# Mutating a nanobody against UPF0147 protein B6U78_02595

The site on UPF0147 protein B6U78_02595 poses a mixed chemical problem. Its helices set hydrophobic side chains among polar and acidic ones, and an adjoining loop carries both kinds of charge. A binder must cover the nonpolar patches without stripping water from polar groups and leaving them unpaired. All structures and binding effects described here are computed, not measured.

Target sequence: MEKYEEIIKMMDALINDRTIPRNIRGAIDEAKNVLINSKDEEVVKISSAINILDEITNDPNMPLYARTRIWNIVSRLEEIRTKLEK

Starting nanobody: DVQLQESGGGSVQAGGSLTLSCTASGLKGRRNRLGWYRQAPGKERELIATILNNGYAFYKDSVQGRFIITRDNTGDNTKSTVTLQMNRLKPEDTAVYYCNTQDYATLEQTWGQGTRVTVSS

Backbone model:
């Protein structure tokens, strides 16, 4: 939980940003829900969240600034996953 | 409702190969994972392999390098077929194998009825 605290704050900022389309905000919320509430192995949870976030970065309605912030979230998640896989 | 149909189980001698298949229908889009669990007699059910909609695959260490999971999706994302190729099978791989899916939005899981795999010495 502690390692996800900053990532969750970054996600919440985007979820509450009304300049971002609703379908994109919804997907970020789903990724957050997976991280917090899924009972899967940690690496599977992280990979599921990354999968959701990667999918929406290809949405043509994504604001440029939001795409950059989502890439930062994915990068942090990838770092955590790498440490779990050794 | 999501429905899972498994096939491909059976008996094989150690060192052999089997392919399990599972067709998932009633999926509500791209945001799910499919995978395989197994349960040996007297043991708890364990995750063996899972594959995301985008093709990312994850394996339990004991099967890494021997098992291959693949996934094909229909264009409308309401159906998927997941395949588990099991190579260099060992007696300790003997178990009932269950197909499983999880919906990312609800975290709801659906399970197949199971298919038996027996690996004899």
């Amino acid at each position: 939980m502690e390692k996800y605290e900053e990532i969750i704050k970054m996600m919440d900022a985007l979820i509450n940003d009304r300049t971002i389309p609703r379908n994109i905000r919804g997907a970020i919320d789903e990724a957050k829900n997976v991280l917090i509430n899924s009972k899967d192995e940690e690496v599977v949870k992280i990979s599921s969240a990354i999968n959701i976030l990667d999918e929406i970065t290809n949405d043509p309605n994504m604001p440029l600034y939001a795409r950059t912030r989502i890439w930062n979230i994915v990068s942090r998640l990838e770092e955590i996953r790498t440490k779990l896989e050794k | 409702d999501v429905q899972l149909q498994e096939s491909g189980g059976g008996s094989v001698q150690a060192g052999g190969s089997l392919t399990l298949s599972c067709t998932a229908s009633g999926l509500k889009g791209r945001r799910n994972r499919l995978g395989w669990y197994r349960q040996a007699p007297g043991k708890e059910r364990e995750l063996i392999a899972t594959i995301l909609n985008n093709g990312y695959a994850f394996y339990k260490d004991s099967v890494q390098g021997r098992f291959i999971i693949t996934r094909d999706n229909t264009g409308d994302n309401t159906k998927s077929t997941v395949t588990l190729q099991m190579n260099r099978l060992k007696p300790e791989d003997t178990a009932v194998y269950y197909c499983n899916t999880q919906d990312y939005a609800t975290l709801e899981q659906t399970w197949g009825q199971g298919t038996r795999v027996t690996v004899s010495s």

Numbering runs sequentially along each chain and follows no antibody convention.

In the starting model, the binder's CDR1 supplies salt bridges: R30 to target E55, R31 to target E30 and E55, and R33 to target D40. In CDR2, T50, L52, N54 and F58 rest against target V44, S47, N51 and V43, respectively. CDR3 places Y104, A105 and L107 on the surface around target V34. This design is the first running best, and every mutation is made in the binder.

## 1. Positions 33, 50 and 107

The first candidate combines R to S at position 33, T to E at position 50 and L to E at position 107. Predicted affinity is much lower, and no reliable pose emerges. Serine cannot keep the salt bridge to target D40, while the glutamates bring charge to positions that faced target V44 and V34, a plausible penalty beside nonpolar surface.

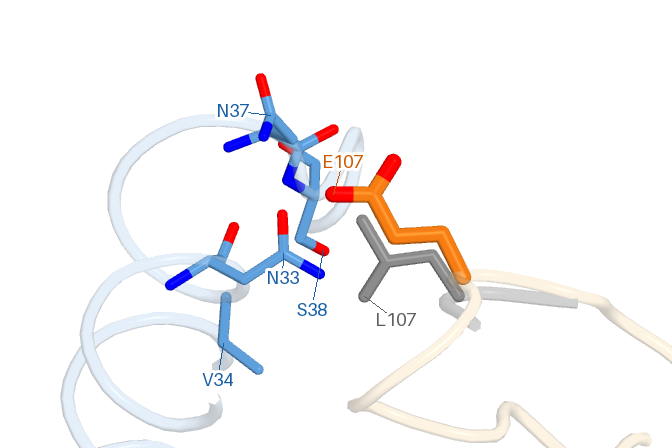
L to E at position 107, overlaid on the earlier pose near target N33, V34, N37 and S38, with the old side chain gray, the new one orange and target residues blue. Here and below, any dashes link polar atoms that lie close in one sampled model; some don't hold up in repeat predictions, and the text doesn't count them.

## 2. Positions 53, 102 and 105

With N to D at position 53, Q to L at position 102 and A to F at position 105, predicted affinity is lower. The binder's placement becomes uncertain. Its N53 and Q102 only grazed the target, whereas A105 lay against target E30 and hydrogen-bonded through its backbone to target N33. A phenyl ring may crowd that close approach.

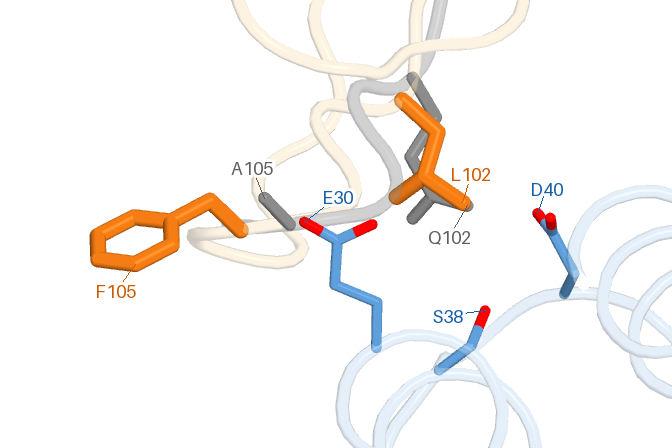
A to F at position 105 and Q to L at position 102, with target E30, S38 and D40.

## 3. Positions 54 and 104

N to G at position 54 and Y to W at position 104 give a much lower predicted affinity, with no well-defined complex. The binder's Y104 packed against target V34, S48 and I52 and hydrogen-bonded to S48. Tryptophan is bulkier and lacks the hydroxyl, so it may fit poorly, while glycine removes the side chain that met target N51.

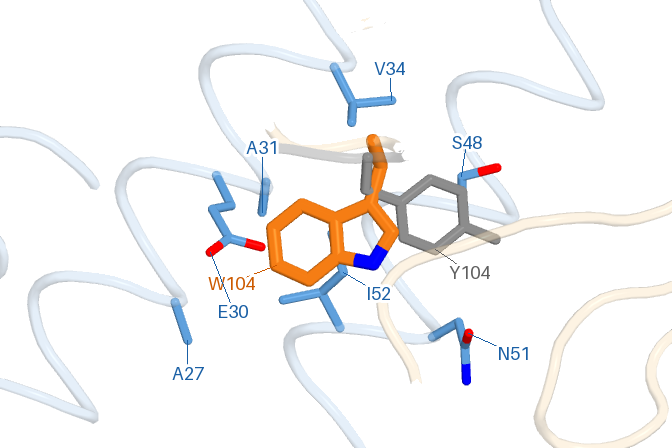
Y to W at position 104, superposed on the earlier pose among target V34, S48, N51 and I52.

## 4. Positions 58 and 107

This candidate carries F to S at position 58 and L to Q at position 107. Its predicted affinity is far below that of the running best, and its docking is unresolved. Both mutations replace hydrophobic side chains with polar ones, and losing the ring that covered target V43 is one possible cause.

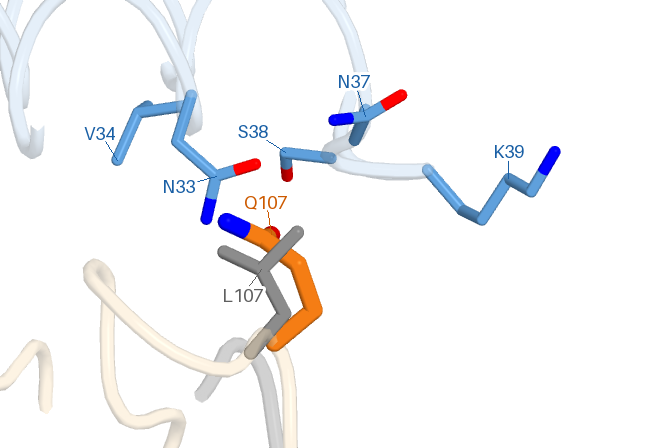
L to Q at position 107, overlaid on the earlier pose beside target V34, N37, S38 and K39.

## 5. Positions 104 and 109

Pairing Y to R at position 104 with Q to E at position 109 lowers predicted affinity sharply. No dependable pose remains. The binder's Q109 had no stable contact, so suspicion falls on the arginine, which puts a flexible cation where a ring met target V34 and I52.

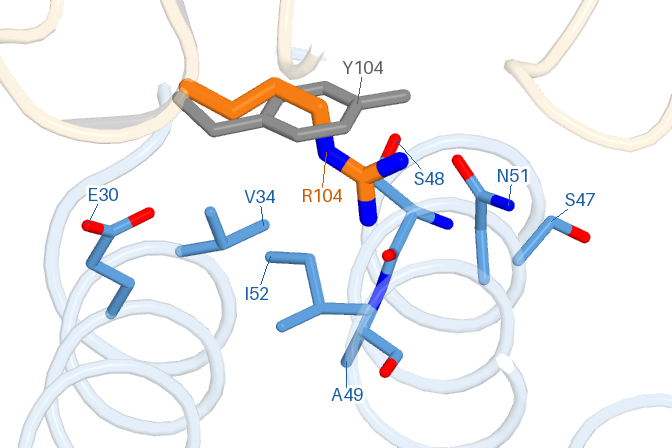
Y to R at position 104, set on the earlier pose with target E30, V34, S48 and I52.

## 6. Positions 31, 56 and 107

Here the mutations are R to L at position 31, Y to K at position 56 and L to A at position 107. Predicted affinity is much lower, and the binding geometry is unclear. Leucine offers no polar partner for target E30 or E55, and lysine may be repelled by target R81, which the tyrosine only brushed.

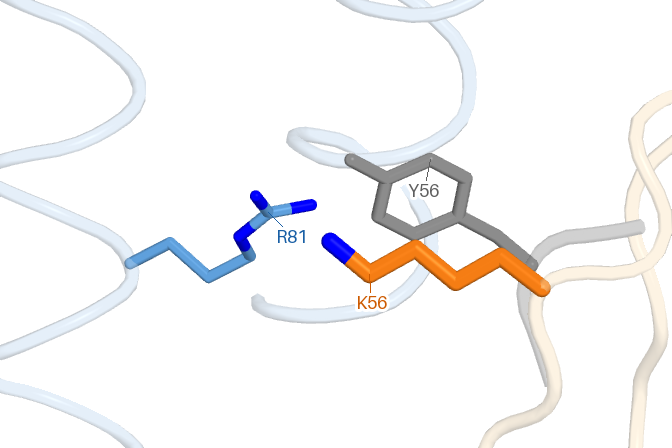
Y to K at position 56, overlaid on the earlier pose near target R81.

## 7. Positions 31, 54 and 107

R to E at position 31, N to V at position 54 and L to Y at position 107 together yield a lower predicted affinity. The model settles on no clear arrangement. Charge reversal could turn attraction to target E30 and E55 into repulsion, although valine also removes an amide beside target N51 and tyrosine adds bulk near target N37.

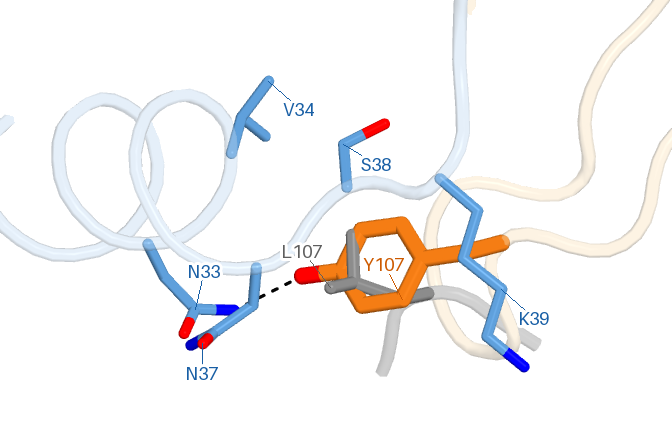
L to Y at position 107, with target N33, V34, N37, S38 and K39.

## 8. Positions 31 and 33

For R to Y at position 31 with R to H at position 33, predicted affinity is much lower. The complex cannot be modelled with confidence. Tyrosine is neutral and histidine mostly so, and their rigid rings may be unable to replace the arginines' salt bridges to target E30, E55 and D40.

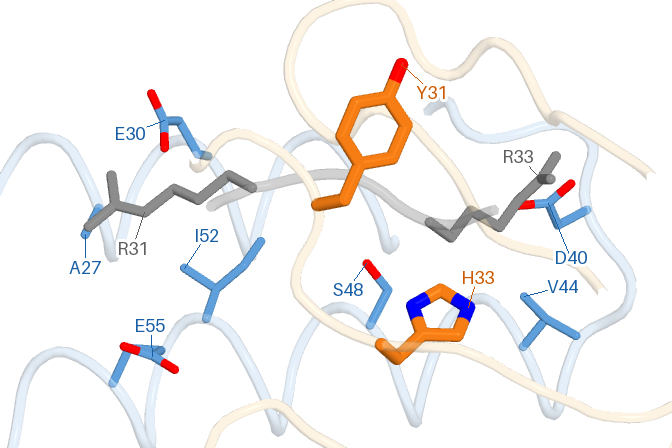
R to Y at position 31 and R to H at position 33, with target E30, D40 and E55.

## 9. Positions 104 and 105

The next candidate joins Y to D at position 104 to A to F at position 105. Predicted affinity falls steeply, and the pose is undetermined. Aspartate trades a ring for a short anion beside target V34 and I52, probably a poor match. Phenylalanine may again crowd target E30.

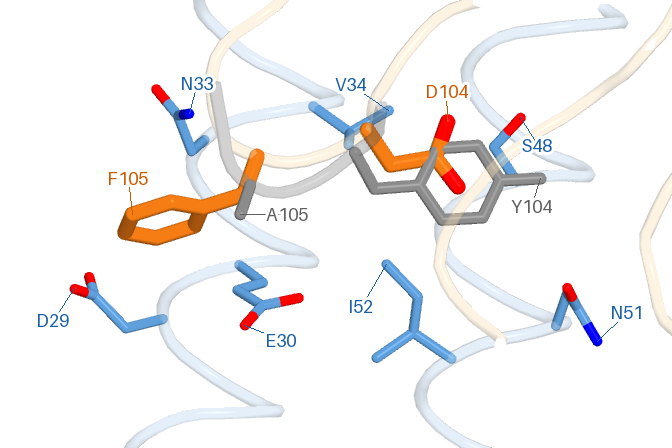
Y to D at position 104 and A to F at position 105, overlaid on the earlier pose near target E30, N33, V34 and I52.

## 10. Positions 30, 33 and 56

R to N at position 30, R to N at position 33 and Y to F at position 56 leave predicted affinity essentially unchanged. The new asparagines hydrogen-bond to target E55 and D40 in place of salt bridges, and the binder's F56 packs against target V43 and S47.

Elsewhere, the binder's Q102 gains a hydrogen bond to target S38, its Y104 loses one to target S48, and its R31 leaves target A27. Neutral donors can apparently serve these acids, though the added packing may mask a cost. The mutations are not carried forward.

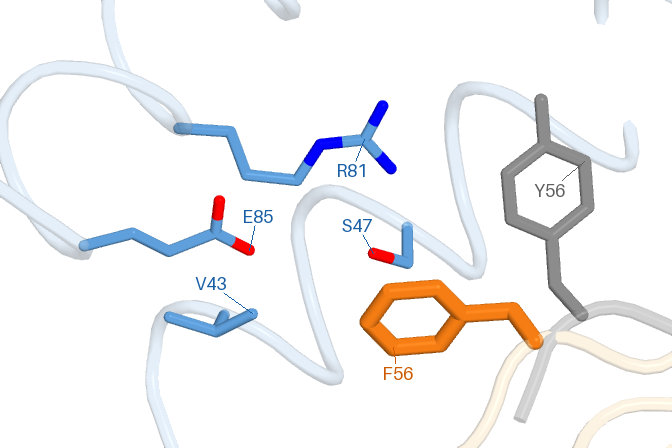
Y to F at position 56, with target V43, S47, R81 and E85.

## 11. Positions 52, 58 and 107

This candidate has L to R at position 52, F to L at position 58 and L to M at position 107. Predicted affinity is much lower, with no trustworthy pose. Arginine may be hard to accommodate where leucine sat against target S47, and the smaller side chain at binder position 58 may cover less of target V43.

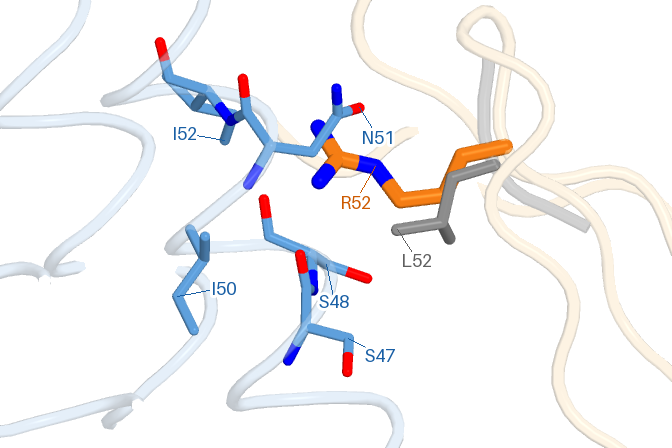
L to R at position 52, superposed on the earlier pose beside target S47, S48, N51 and I52.

## 12. Positions 33 and 107

Combining R to Y at position 33 with L to F at position 107 makes predicted affinity far lower. The binder finds no consistent placement. Tyrosine gives up the salt bridge to target D40, and phenylalanine may be too large for the space beside target V34, N37 and S38.

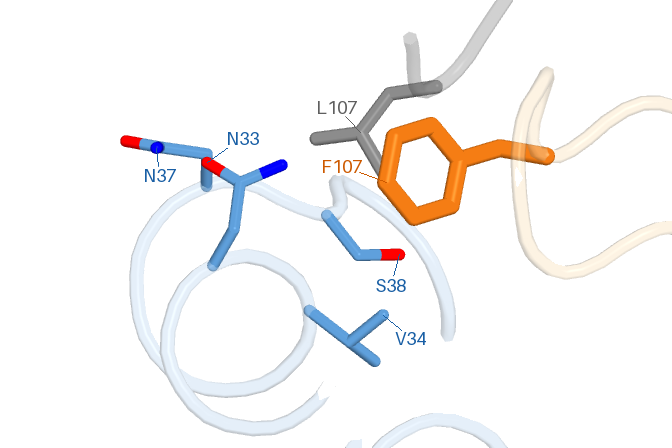
L to F at position 107, with target N33, V34, N37 and S38.

## 13. Positions 31 and 33

With R to N at position 31 and R to H at position 33, predicted affinity is much lower. The pose is again ambiguous. As in candidate 8, the arginines pairing with target E30, E55 and D40 disappear together. Both candidates share the histidine, so neither shows what position 31 tolerates on its own.

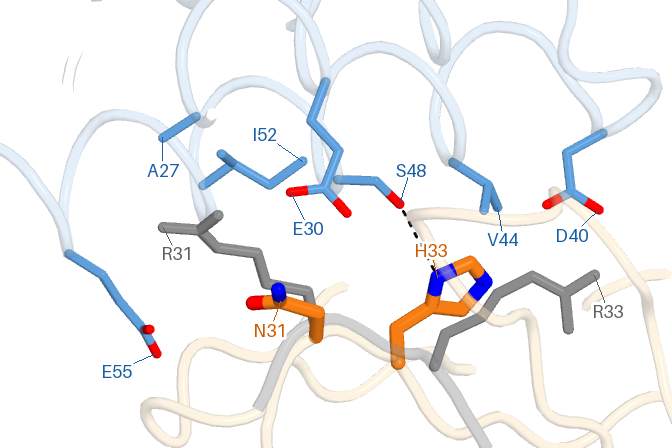
R to N at position 31 and R to H at position 33, with target E30, D40 and E55.

## 14. Positions 52, 104 and 105

L to I at position 52, Y to R at position 104 and A to P at position 105 produce a large drop in predicted affinity. No credible complex results. Arginine again replaces the ring at target V34 and I52, and proline may distort the backbone that hydrogen-bonded to target N33. Any effect of the isoleucine near target S47 cannot be separated.

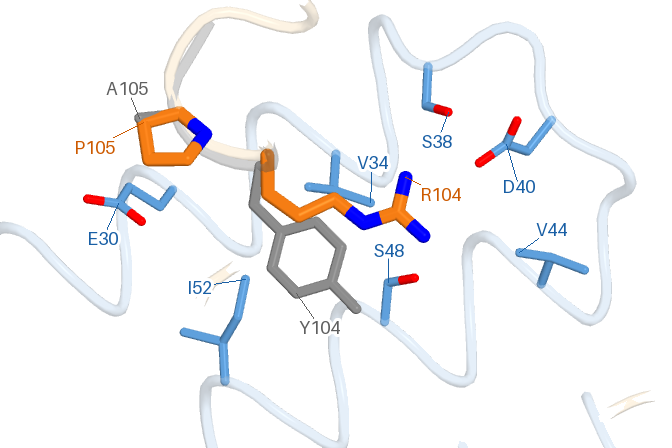
Y to R at position 104 and A to P at position 105, overlaid on the earlier pose with target E30, V34, S48 and I52.

## 15. Positions 54, 56 and 107

The mutations are N to W at position 54, Y to K at position 56 and L to Y at position 107. Much lower predicted affinity follows, without a settled pose. Large rings may crowd the contacts with target N51 and N37, and lysine again brings positive charge toward target R81.

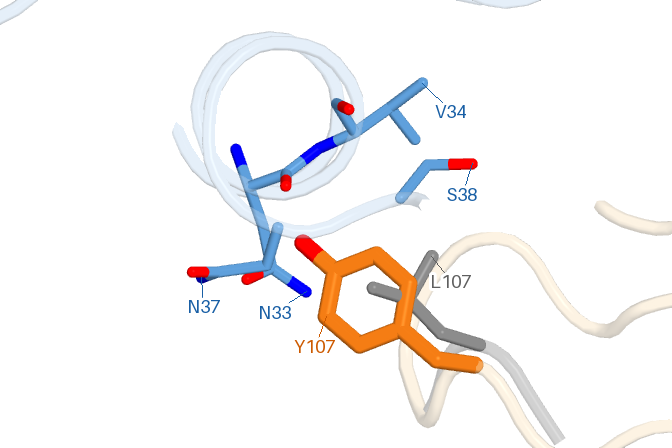
L to Y at position 107, set on the earlier pose near target N33, V34, N37 and S38.

## 16. Positions 31, 53 and 107

For R to Y at position 31, N to S at position 53 and L to G at position 107, predicted affinity is far lower. The binder's orientation is uncertain. Tyrosine forfeits the salt bridges to target E30 and E55 as glycine removes the packing around target V34, and the combined loss may be too much. The binder's N53 was only peripheral.

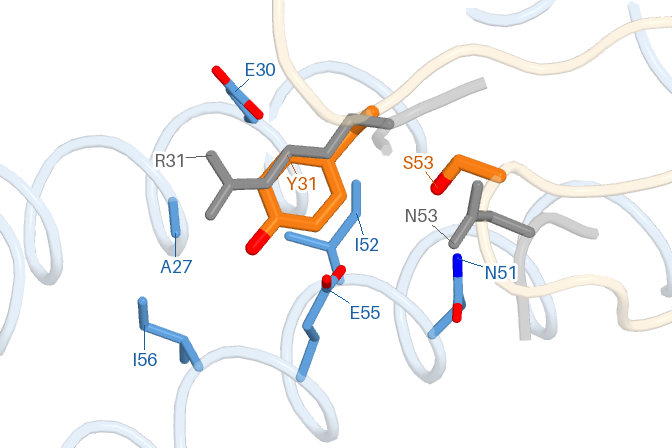
R to Y at position 31 and N to S at position 53, with target E30, N51, I52 and E55.

## 17. Positions 30, 58 and 107

R to H at position 30, F to W at position 58 and L to P at position 107 give a higher predicted affinity. The binder's H30 still packs against target E55, with a hydrogen bond replacing the salt bridge. Its W58 spreads over target E41, V43 and V44, where phenylalanine reached only V43. Its P107 gives up the leucine's contacts and just grazes target K39.

The binder's R31 moves from target A27 to I52, while its Y104 leaves target V34 and switches its hydrogen bond from target S48 to N51. The broader ring at position 58 plausibly helps, but no candidate isolates it. All three mutations enter the running best.

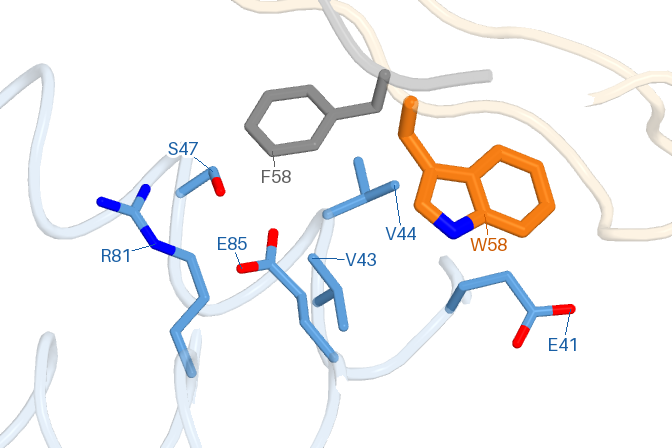
F to W at position 58, with target E41, V43, V44 and S47.

## 18. Positions 31 and 107

On this background, R to N at position 31 and P to G at position 107 make predicted affinity much higher. The pose shifts. The binder's N31 gives up the salt bridges and the contact with target I52, instead packing against target E30 and hydrogen-bonding to target N33. Its G107 forms a backbone hydrogen bond to target K39, perhaps helped by glycine's flexibility.

The binder's H30 transfers its hydrogen bond from target E55 to E30, its L52 moves from target S47 to S48, and its framework L47 meets target D40. Its N54 no longer packs against target N51. Asparagine 31 and glycine 107 appear in candidates 13 and 16, respectively, both with much lower predicted affinity, so their value seems to depend on the surrounding residues. Both mutations are kept.

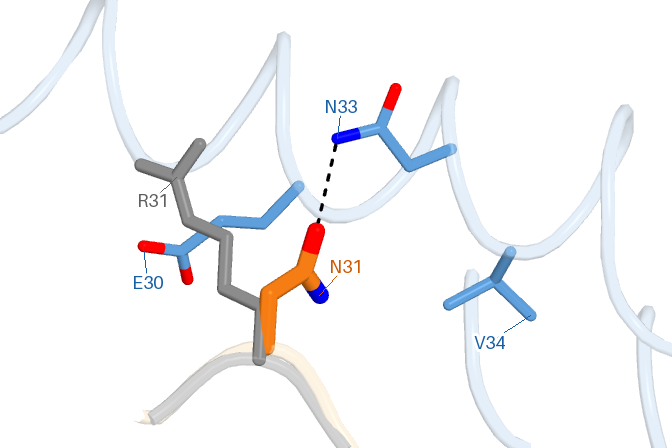
R to N at position 31, with the old binder overlaid on the new pose beside target E30, N33 and V34.

## The resulting design

Candidate 18 is the best design overall, with a confidently modelled interface and a much higher predicted affinity than the start. It differs by H30, N31, W58 and G107 in the binder.

Final sequence: DVQLQESGGGSVQAGGSLTLSCTASGLKGHNNRLGWYRQAPGKERELIATILNNGYAWYKDSVQGRFIITRDNTGDNTKSTVTLQMNRLKPEDTAVYYCNTQDYATGEQTWGQGTRVTVSS

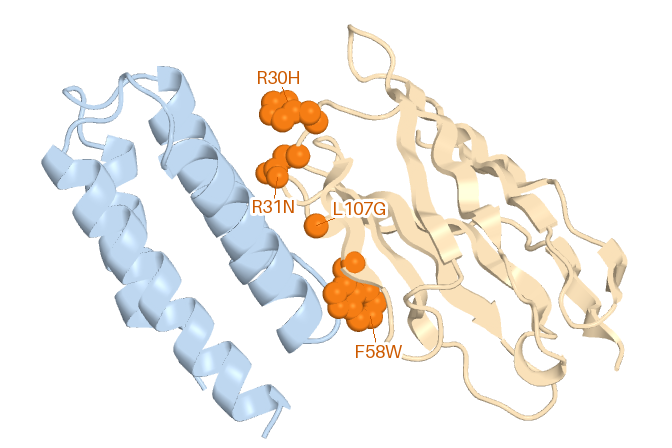
The final complex, with the target pale blue, the binder pale orange and side chains that differ from the start as orange spheres.

## What the predictions favor

On the helices, the predictions favor neutral polar side chains at binder positions 30, 31 and 54, hydrogen-bonding to target E30, N33, and N51 with E55, respectively. Aromatic and aliphatic residues supply the packing: the binder's Y104 on target N33, V34 and S38, its W58 and L47 on target V44, its L52 on target S48 and I52, and its Y56 on target S47, S48 and N51.

At the target's loop, they favor the binder's R33 paired with D40, its Q102 hydrogen-bonded to D40 and the K39 backbone, and a glycine at position 107 whose backbone can reach K39.

Because mutations always come in groups, the cautions are inferences. The predictions argue against replacing the binder's Y104, shrinking the ring at position 58, placing rings at positions 33, 105 or 107 other than the tolerated proline at 107, or putting charges at positions 50, 52 and 56. Overall, they favor well-placed hydrogen bonds and aromatic packing over keeping every salt bridge.